The target is the heat shock protein HtrC from Enterobacterales, and the chain used here may be only one domain of it.

Target sequence: MKQEVEKWRPFGHPDGDIRDLSFLDAHQAVYVQHHEGKEPLEYRFWVTYSLHCFTKDYEHQTNEEKQSLMYHAPKESRPFCQHRYNLARTHLKRTILALPESNVIHAGYGSYAVIEVDLDGGDKAFYFVAFRAFREKKKLRLHVTSAYPISEKQKGKSIMTPTY

The site is a set of strands rich in aromatic and nonpolar side chains, bordered by loops that carry several charges. The binder is a helical minibinder of 90 residues.

Starting binder: NSKINMDDVADLAELLVKSDVDDEDYDELFIDLFFLYITKSDPDKAWLKRMLKDAKGVLKKTEASKDAGSPDNKMIIKRAKKLIKALESQ

Modelled complex:
Amino acid sequence: MKQEVEKWRPFGHPDGDIRDLSFLDAHQAVYVQHHEGKEPLEYRFWVTYSLHCFTKDYEHQTNEEKQSLMYHAPKESRPFCQHRYNLARTHLKRTILALPESNVIHAGYGSYAVIEVDLDGGDKAFYFVAFRAFREKKKLRLHVTSAYPISEKQKGKSIMTPTY
Amino acid sequence: NSKINMDDVADLAELLVKSDVDDEDYDELFIDLFFLYITKSDPDKAWLKRMLKDAKGVLKKTEASKDAGSPDNKMIIKRAKKLIKALESQ
């Protein structure tokens, strides 16, 4: 597994608490192909997650605010986002493991799924999960490139080019 | 009516994932077929066009192989031709 983070260091948040990120550590996902009259065939993917699954660079934040939230990863640094973190902690791995039950869209940049999720407080949101799946030297890999909430209007529009 | 046969899709995906060929067309076609078979997806025109391009690449490269006559490669060739015909009829 070259070039992707396999274990995420916890984030020391400015509020004094530590945000564990180990739920985004690399893991295996097994998807089973069923054939009538044949033994099931297992496809084993190695799953990795991007920094973008729990960070966001908001225009309304001052430079000081962004620096206090900065998470430093090997390829880039981005401000930690509590909202993305909360959604990813609750929904992201489950979404990936449940892809066989999802409608996946293959776009020019990769693939995505949109699921409806419950927010804290009972409201609903749409959770956009973008990923790339590929076979590399007989190994199956799935890299989640971003995951974030979208509005009902955004869900109704083409998401052919996702905004990170 | 040359509909895409999902049993053929699954069989071709299995042949491609087990292939020793280290080739981008094989890898890309496998992923497209895998997601078509394993998920509840309804492929759009861009997906179908990409699948067609990749299937043609797999066919051309497999037919040019020294091992084109092997049982596995004969089946890859047969399945790829059927898939291409189905995709071109869309």

All structures and binding outcomes here come from computation, and none has been measured.

At the start, the binder's second helix lays Phe30, Ile31, Phe34 and Phe35 over a target surface that includes Tyr31, Tyr43, Phe45, Phe131 and Ala133. The first helix lies along target Leu41 and Tyr43, and binder Asp11, Asp20 and Asp27 form salt bridges with target Lys38, Lys138 and Arg135, respectively. Each mutant carries one swap in the binder and is compared with the parent, the best design so far.

The first mutant is Arg50 to Lys, in the third helix, where the arginine only grazes target His106 and Ala107. The predicted loss is large, and the parent stays. The mutant has no reliable modelled pose, so its contacts cannot be read. The arginine's faint contact does not explain such a drop from a swap that keeps the charge.

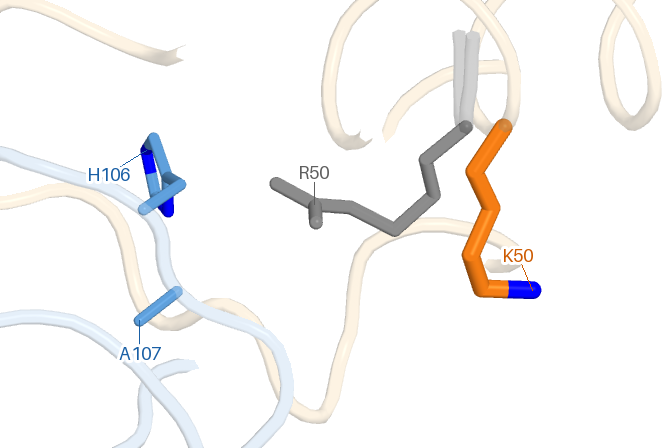
Arg50 to Lys, overlaid on the parent's pose near target His106 and Ala107, with the old side chain gray, the new one orange and target residues blue. Each close-up shows one of several predicted models, with close polar atoms joined by dashes; only those that persist from model to model count as bonds in the text.

The same lightly touching residue is changed again, Arg50 to Thr. Computed binding goes up, and this mutant becomes the parent. Thr50 rests against target His106, while binder Ile31 gains contact with target Tyr112 and binder Phe35 leaves His106. A compact side chain may sit comfortably beside the histidine ring, though the gain could also come from the wider rearrangement.

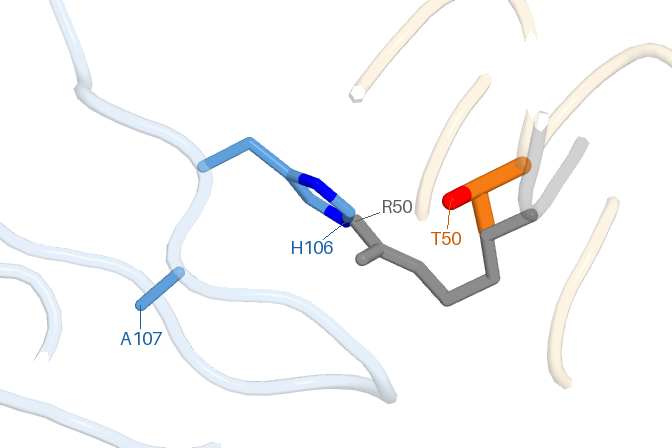
Arg50 to Thr beside target His106 and Ala107.

Thr39 to Asn alters the loop after the second helix, where the threonine leans on target Val104. The mutant ranks lower and is dropped. Asn39 keeps that contact and adds a hydrogen bond to the backbone of target Ser102, but binder Lys40 loses its backbone bond to the same serine, and binder Ile38 loses target Gln33. The new bond probably comes at the expense of a better loop arrangement.

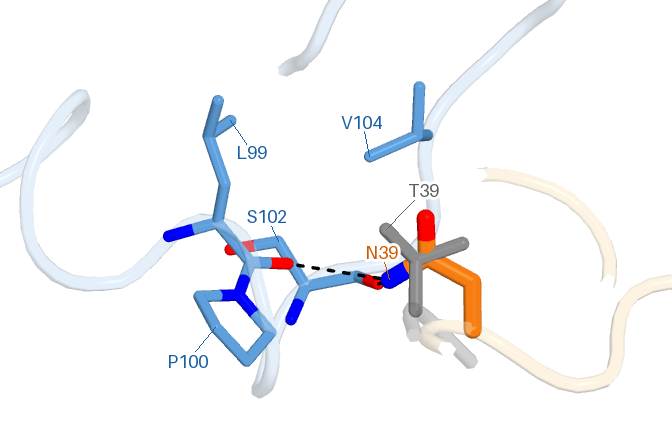
Thr39 to Asn with target Leu99, Pro100, Ser102 and Val104.

At the end of the second helix, Ile38 to Met replaces a side chain that lies against target Gln33. The result is a predicted gain, and the swap is carried forward. Met38 holds Gln33 and also reaches target Tyr31, while binder Phe35 picks up target Val104. Methionine is longer and more flexible than isoleucine, which likely lets it extend to the aromatic ring.

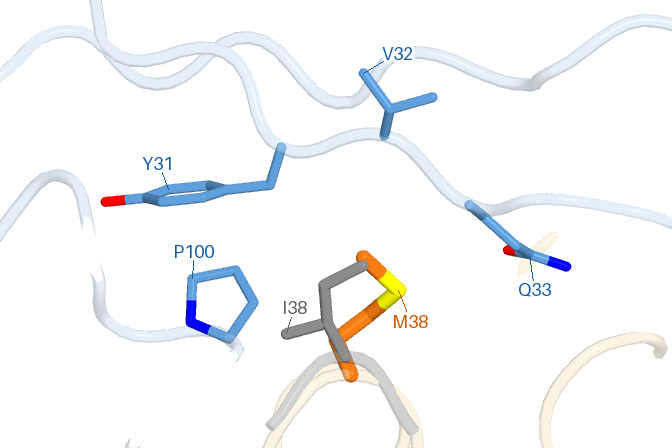
Ile38 to Met among target Tyr31, Val32, Gln33 and Pro100.

Thr50 to Arg restores the original residue in place of the threonine resting on target His106. Computed binding is about level, so the parent keeps Thr50. The arginine now both touches His106 and hydrogen-bonds to it. With Met38 present, threonine's earlier advantage is no longer evident, which suggests that it depends on the surrounding interface more than on side-chain size alone.

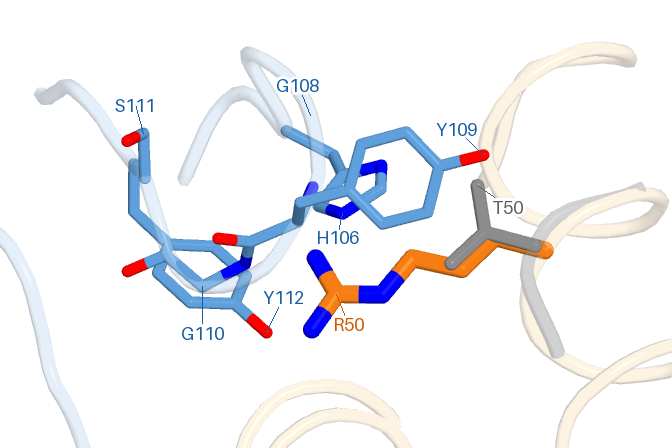
Thr50 to Arg near target His106, Tyr109 and Tyr112.

In the first helix, Lys18 to Arg changes a residue that just brushes target Leu41. This mutant is predicted to bind far more weakly and is set aside. Arg18 makes no lasting contact with the target. Binder Val17 loses its backbone bond to target Arg135, and binder Ile31 and Asp32 both lose target Tyr112. These losses suggest a shift across the interface, though the local contacts do not show why arginine would cause one.

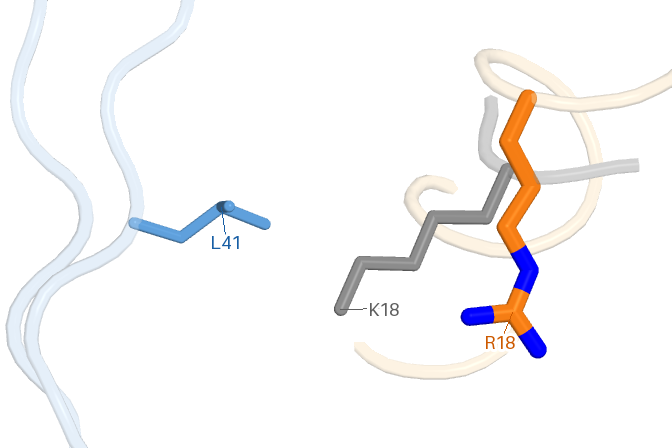
Lys18 to Arg beside target Leu41.

Next door is Val17 to Tyr. The valine touches target Tyr43, and its backbone hydrogen-bonds to target Arg135. The mutant ranks higher and takes over as the parent. Tyr17 keeps both interactions and also packs against target Leu41, Leu140 and Arg135. Binder Leu16 and Ser19 gain backbone bonds with target Arg135 and Lys138, respectively, although the Asp20 salt bridge is lost. The broad ring probably fills space that valine leaves open, seating the end of the helix more firmly.

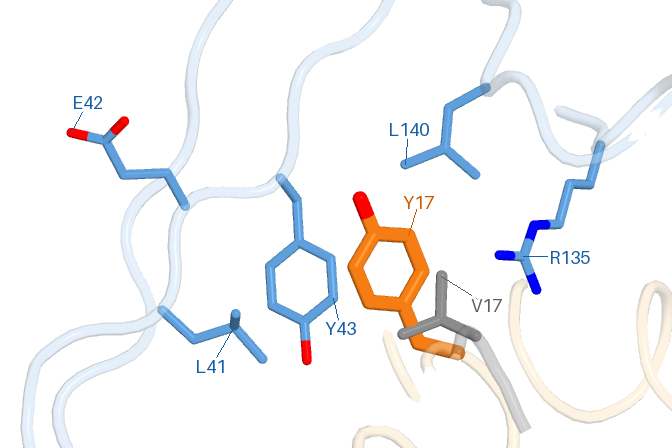
Val17 to Tyr among target Leu41, Tyr43, Arg135 and Leu140.

Trp47 to Tyr shrinks a ring in the third helix that lies against target His106 and Tyr112. Predicted binding hardly moves, and Trp47 stays. Tyr47 retains His106 but not Tyr112, and binder Ser41 loses its bond to the backbone of target Val104, while binder Lys40 gains target Asn103. A smaller aromatic appears sufficient at this edge of the site.

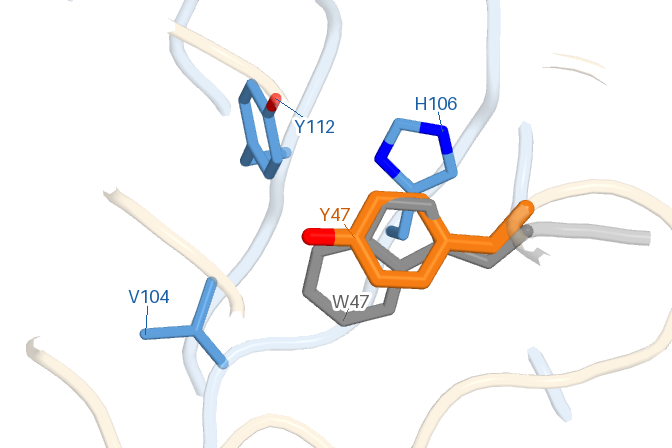
Trp47 to Tyr with target Val104, His106 and Tyr112.

Ile31 to Pro falls in the middle of the second helix, where the isoleucine contacts target Phe45, Tyr112, Ala133 and Phe134. Computed binding goes down, leaving the parent in place. Pro31 keeps only Tyr112 and Ala133, and binder Tyr17 comes away from target Arg135. Proline covers less surface and lacks the backbone hydrogen that a helix uses for bonding, and either could contribute.

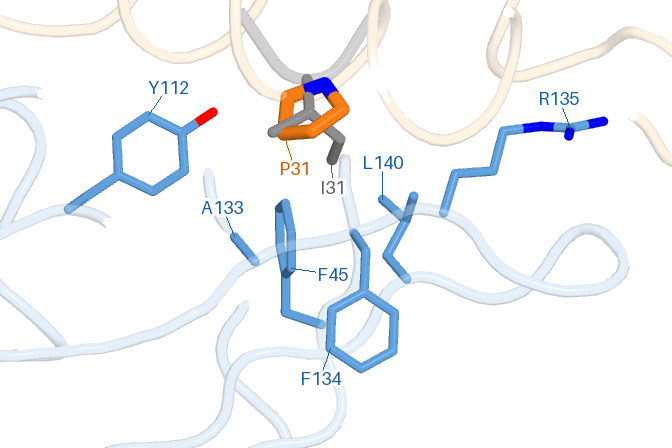
Ile31 to Pro among target Phe45, Tyr112, Ala133 and Phe134.

Ile31 to Thr puts a small polar residue into that same largely aromatic setting. The mutant ranks about even with the parent, which keeps isoleucine. Thr31 also misses target Phe45, but it holds Tyr112, Ala133 and Phe134 and hydrogen-bonds to Tyr112. That bonding may offset the lost packing. The comparison suggests that losing Phe45 is not by itself the trouble with proline.

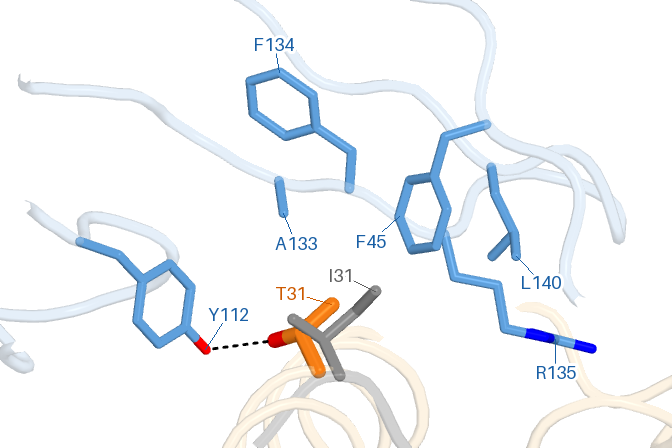
Ile31 to Thr with target Phe45, Tyr112, Ala133 and Phe134.

One helical turn along, Phe35 to Ile removes a ring that touches target Val104, Tyr112, Phe131 and Ala133. There is no clear predicted gain or loss, and the swap is not kept. Ile35 stays against Val104 and Tyr112 but no longer reaches Phe131 or Ala133. A branched nonpolar side chain seems to cover enough of this patch.

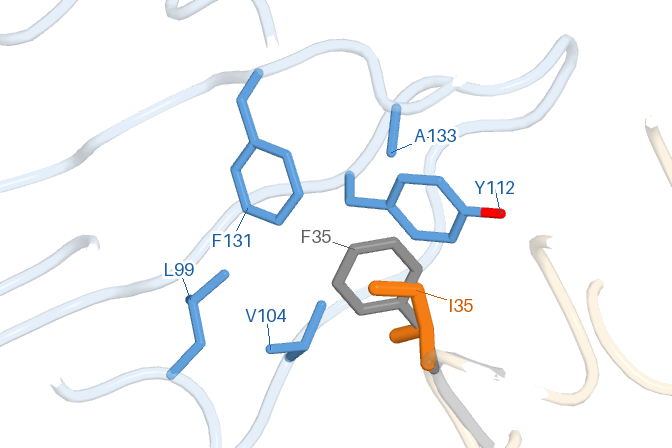
Phe35 to Ile among target Val104, Tyr112, Phe131 and Ala133.

Lys40 to Phe changes a loop residue that lies against target Glu101 and shares a backbone-to-backbone hydrogen bond with target Ser102. Computed binding holds steady, so Lys40 remains. Phe40 preserves both interactions and adds packing against Ser102. The position probably contributes mainly through its backbone, since trading the charge for a ring matters so little.

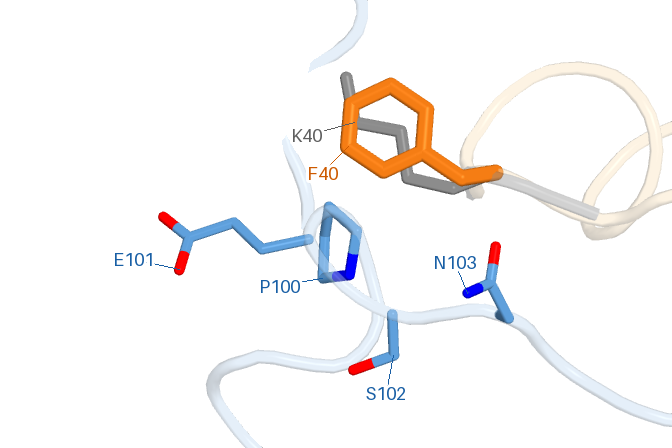
Lys40 to Phe along target Pro100, Glu101, Ser102 and Asn103.

Asp44 to His sits in the loop before the third helix, where the aspartate has no stable contact with the target. The ranking is essentially unchanged, as is the parent. His44 finds no regular partner either, though binder Lys40 gains target Asn103. This side chain likely lies outside the working interface.

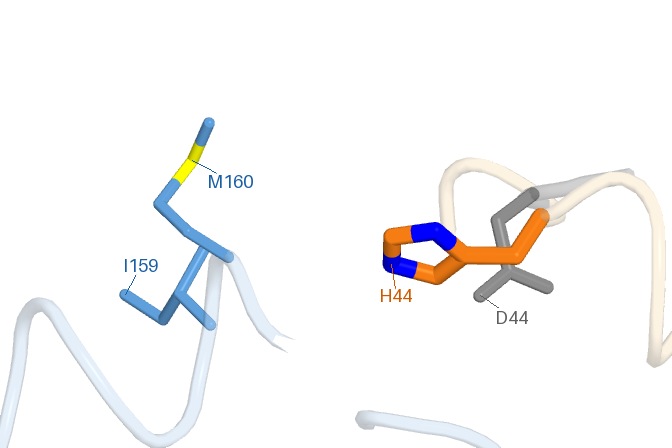
Asp44 to His, shown with target Ile159 and Met160.

Asp22 to Glu lengthens an acidic residue between the first two helices that rests against target Lys138. The mutant is predicted to bind about as tightly as the parent and is not adopted. Glu22 only skims target Lys137 and Lys138. The extra reach yields no salt bridge, and the looser contact appears to cost little.

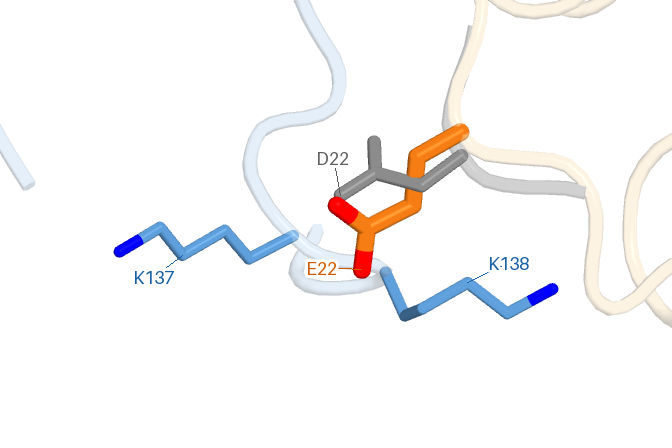
Asp22 to Glu near target Lys137 and Lys138.

Phe30 to Leu replaces a ring in the second helix that presses against target Tyr43 and Leu140. Computed binding falls sharply, and Phe30 is retained. No trustworthy pose emerges for the mutant. Leucine is nonpolar too, so the ring's size and flat shape may be what matters, either against the target or in bracing the binder's own helices.

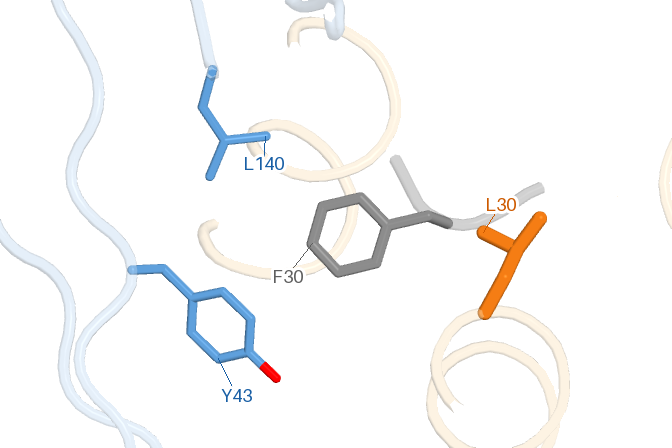
Phe30 to Leu, overlaid on the parent's pose beside target Tyr43 and Leu140.

The best design overall combines Arg50 to Thr, Ile38 to Met and Val17 to Tyr. It has a confidently modelled interface and is predicted to bind far more tightly than the starting binder.

Final binder: NSKINMDDVADLAELLYKSDVDDEDYDELFIDLFFLYMTKSDPDKAWLKTMLKDAKGVLKKTEASKDAGSPDNKMIIKRAKKLIKALESQ

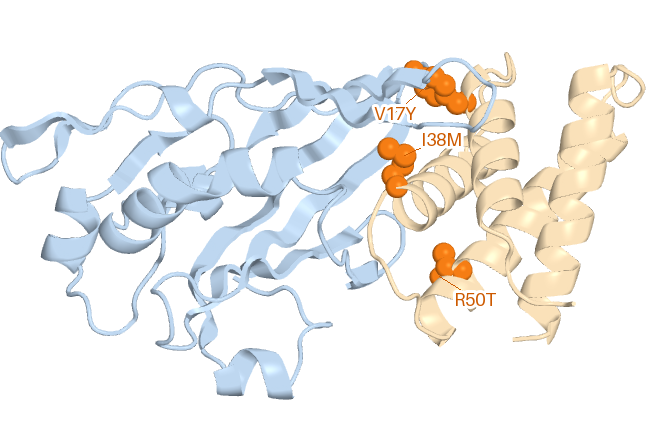
The whole final complex, with the target pale blue, the binder pale orange and the side chains that differ from the start as orange spheres.

For this target, the predictions favor broad nonpolar coverage of the strands. That means rings at binder positions 17 and 30, both against target Tyr43 and Leu140, and a long, flexible methionine at 38 reaching target Tyr31. Binder Phe34 also sits centrally, on target Tyr31, Tyr43 and Phe45, but is never varied. Elsewhere there is latitude: isoleucine or threonine at binder position 31, phenylalanine or isoleucine at 35, tryptophan or tyrosine at 47, and threonine or, with Met38 present, arginine at 50.

Around this core, the favored model keeps backbone hydrogen bonds with target Ser102, Val104, Arg135 and Lys138, along with salt bridges from binder Asp11 to target Lys38 and binder Asp27 to target Arg135. The swaps tried at binder loop positions 22, 40 and 44 make little computed difference. The predictions argue against leucine at binder position 30, proline at 31 and asparagine at 39. They also disfavor arginine at 18 and lysine at 50, so a swap that keeps the charge cannot be assumed harmless, even at the rim of the site.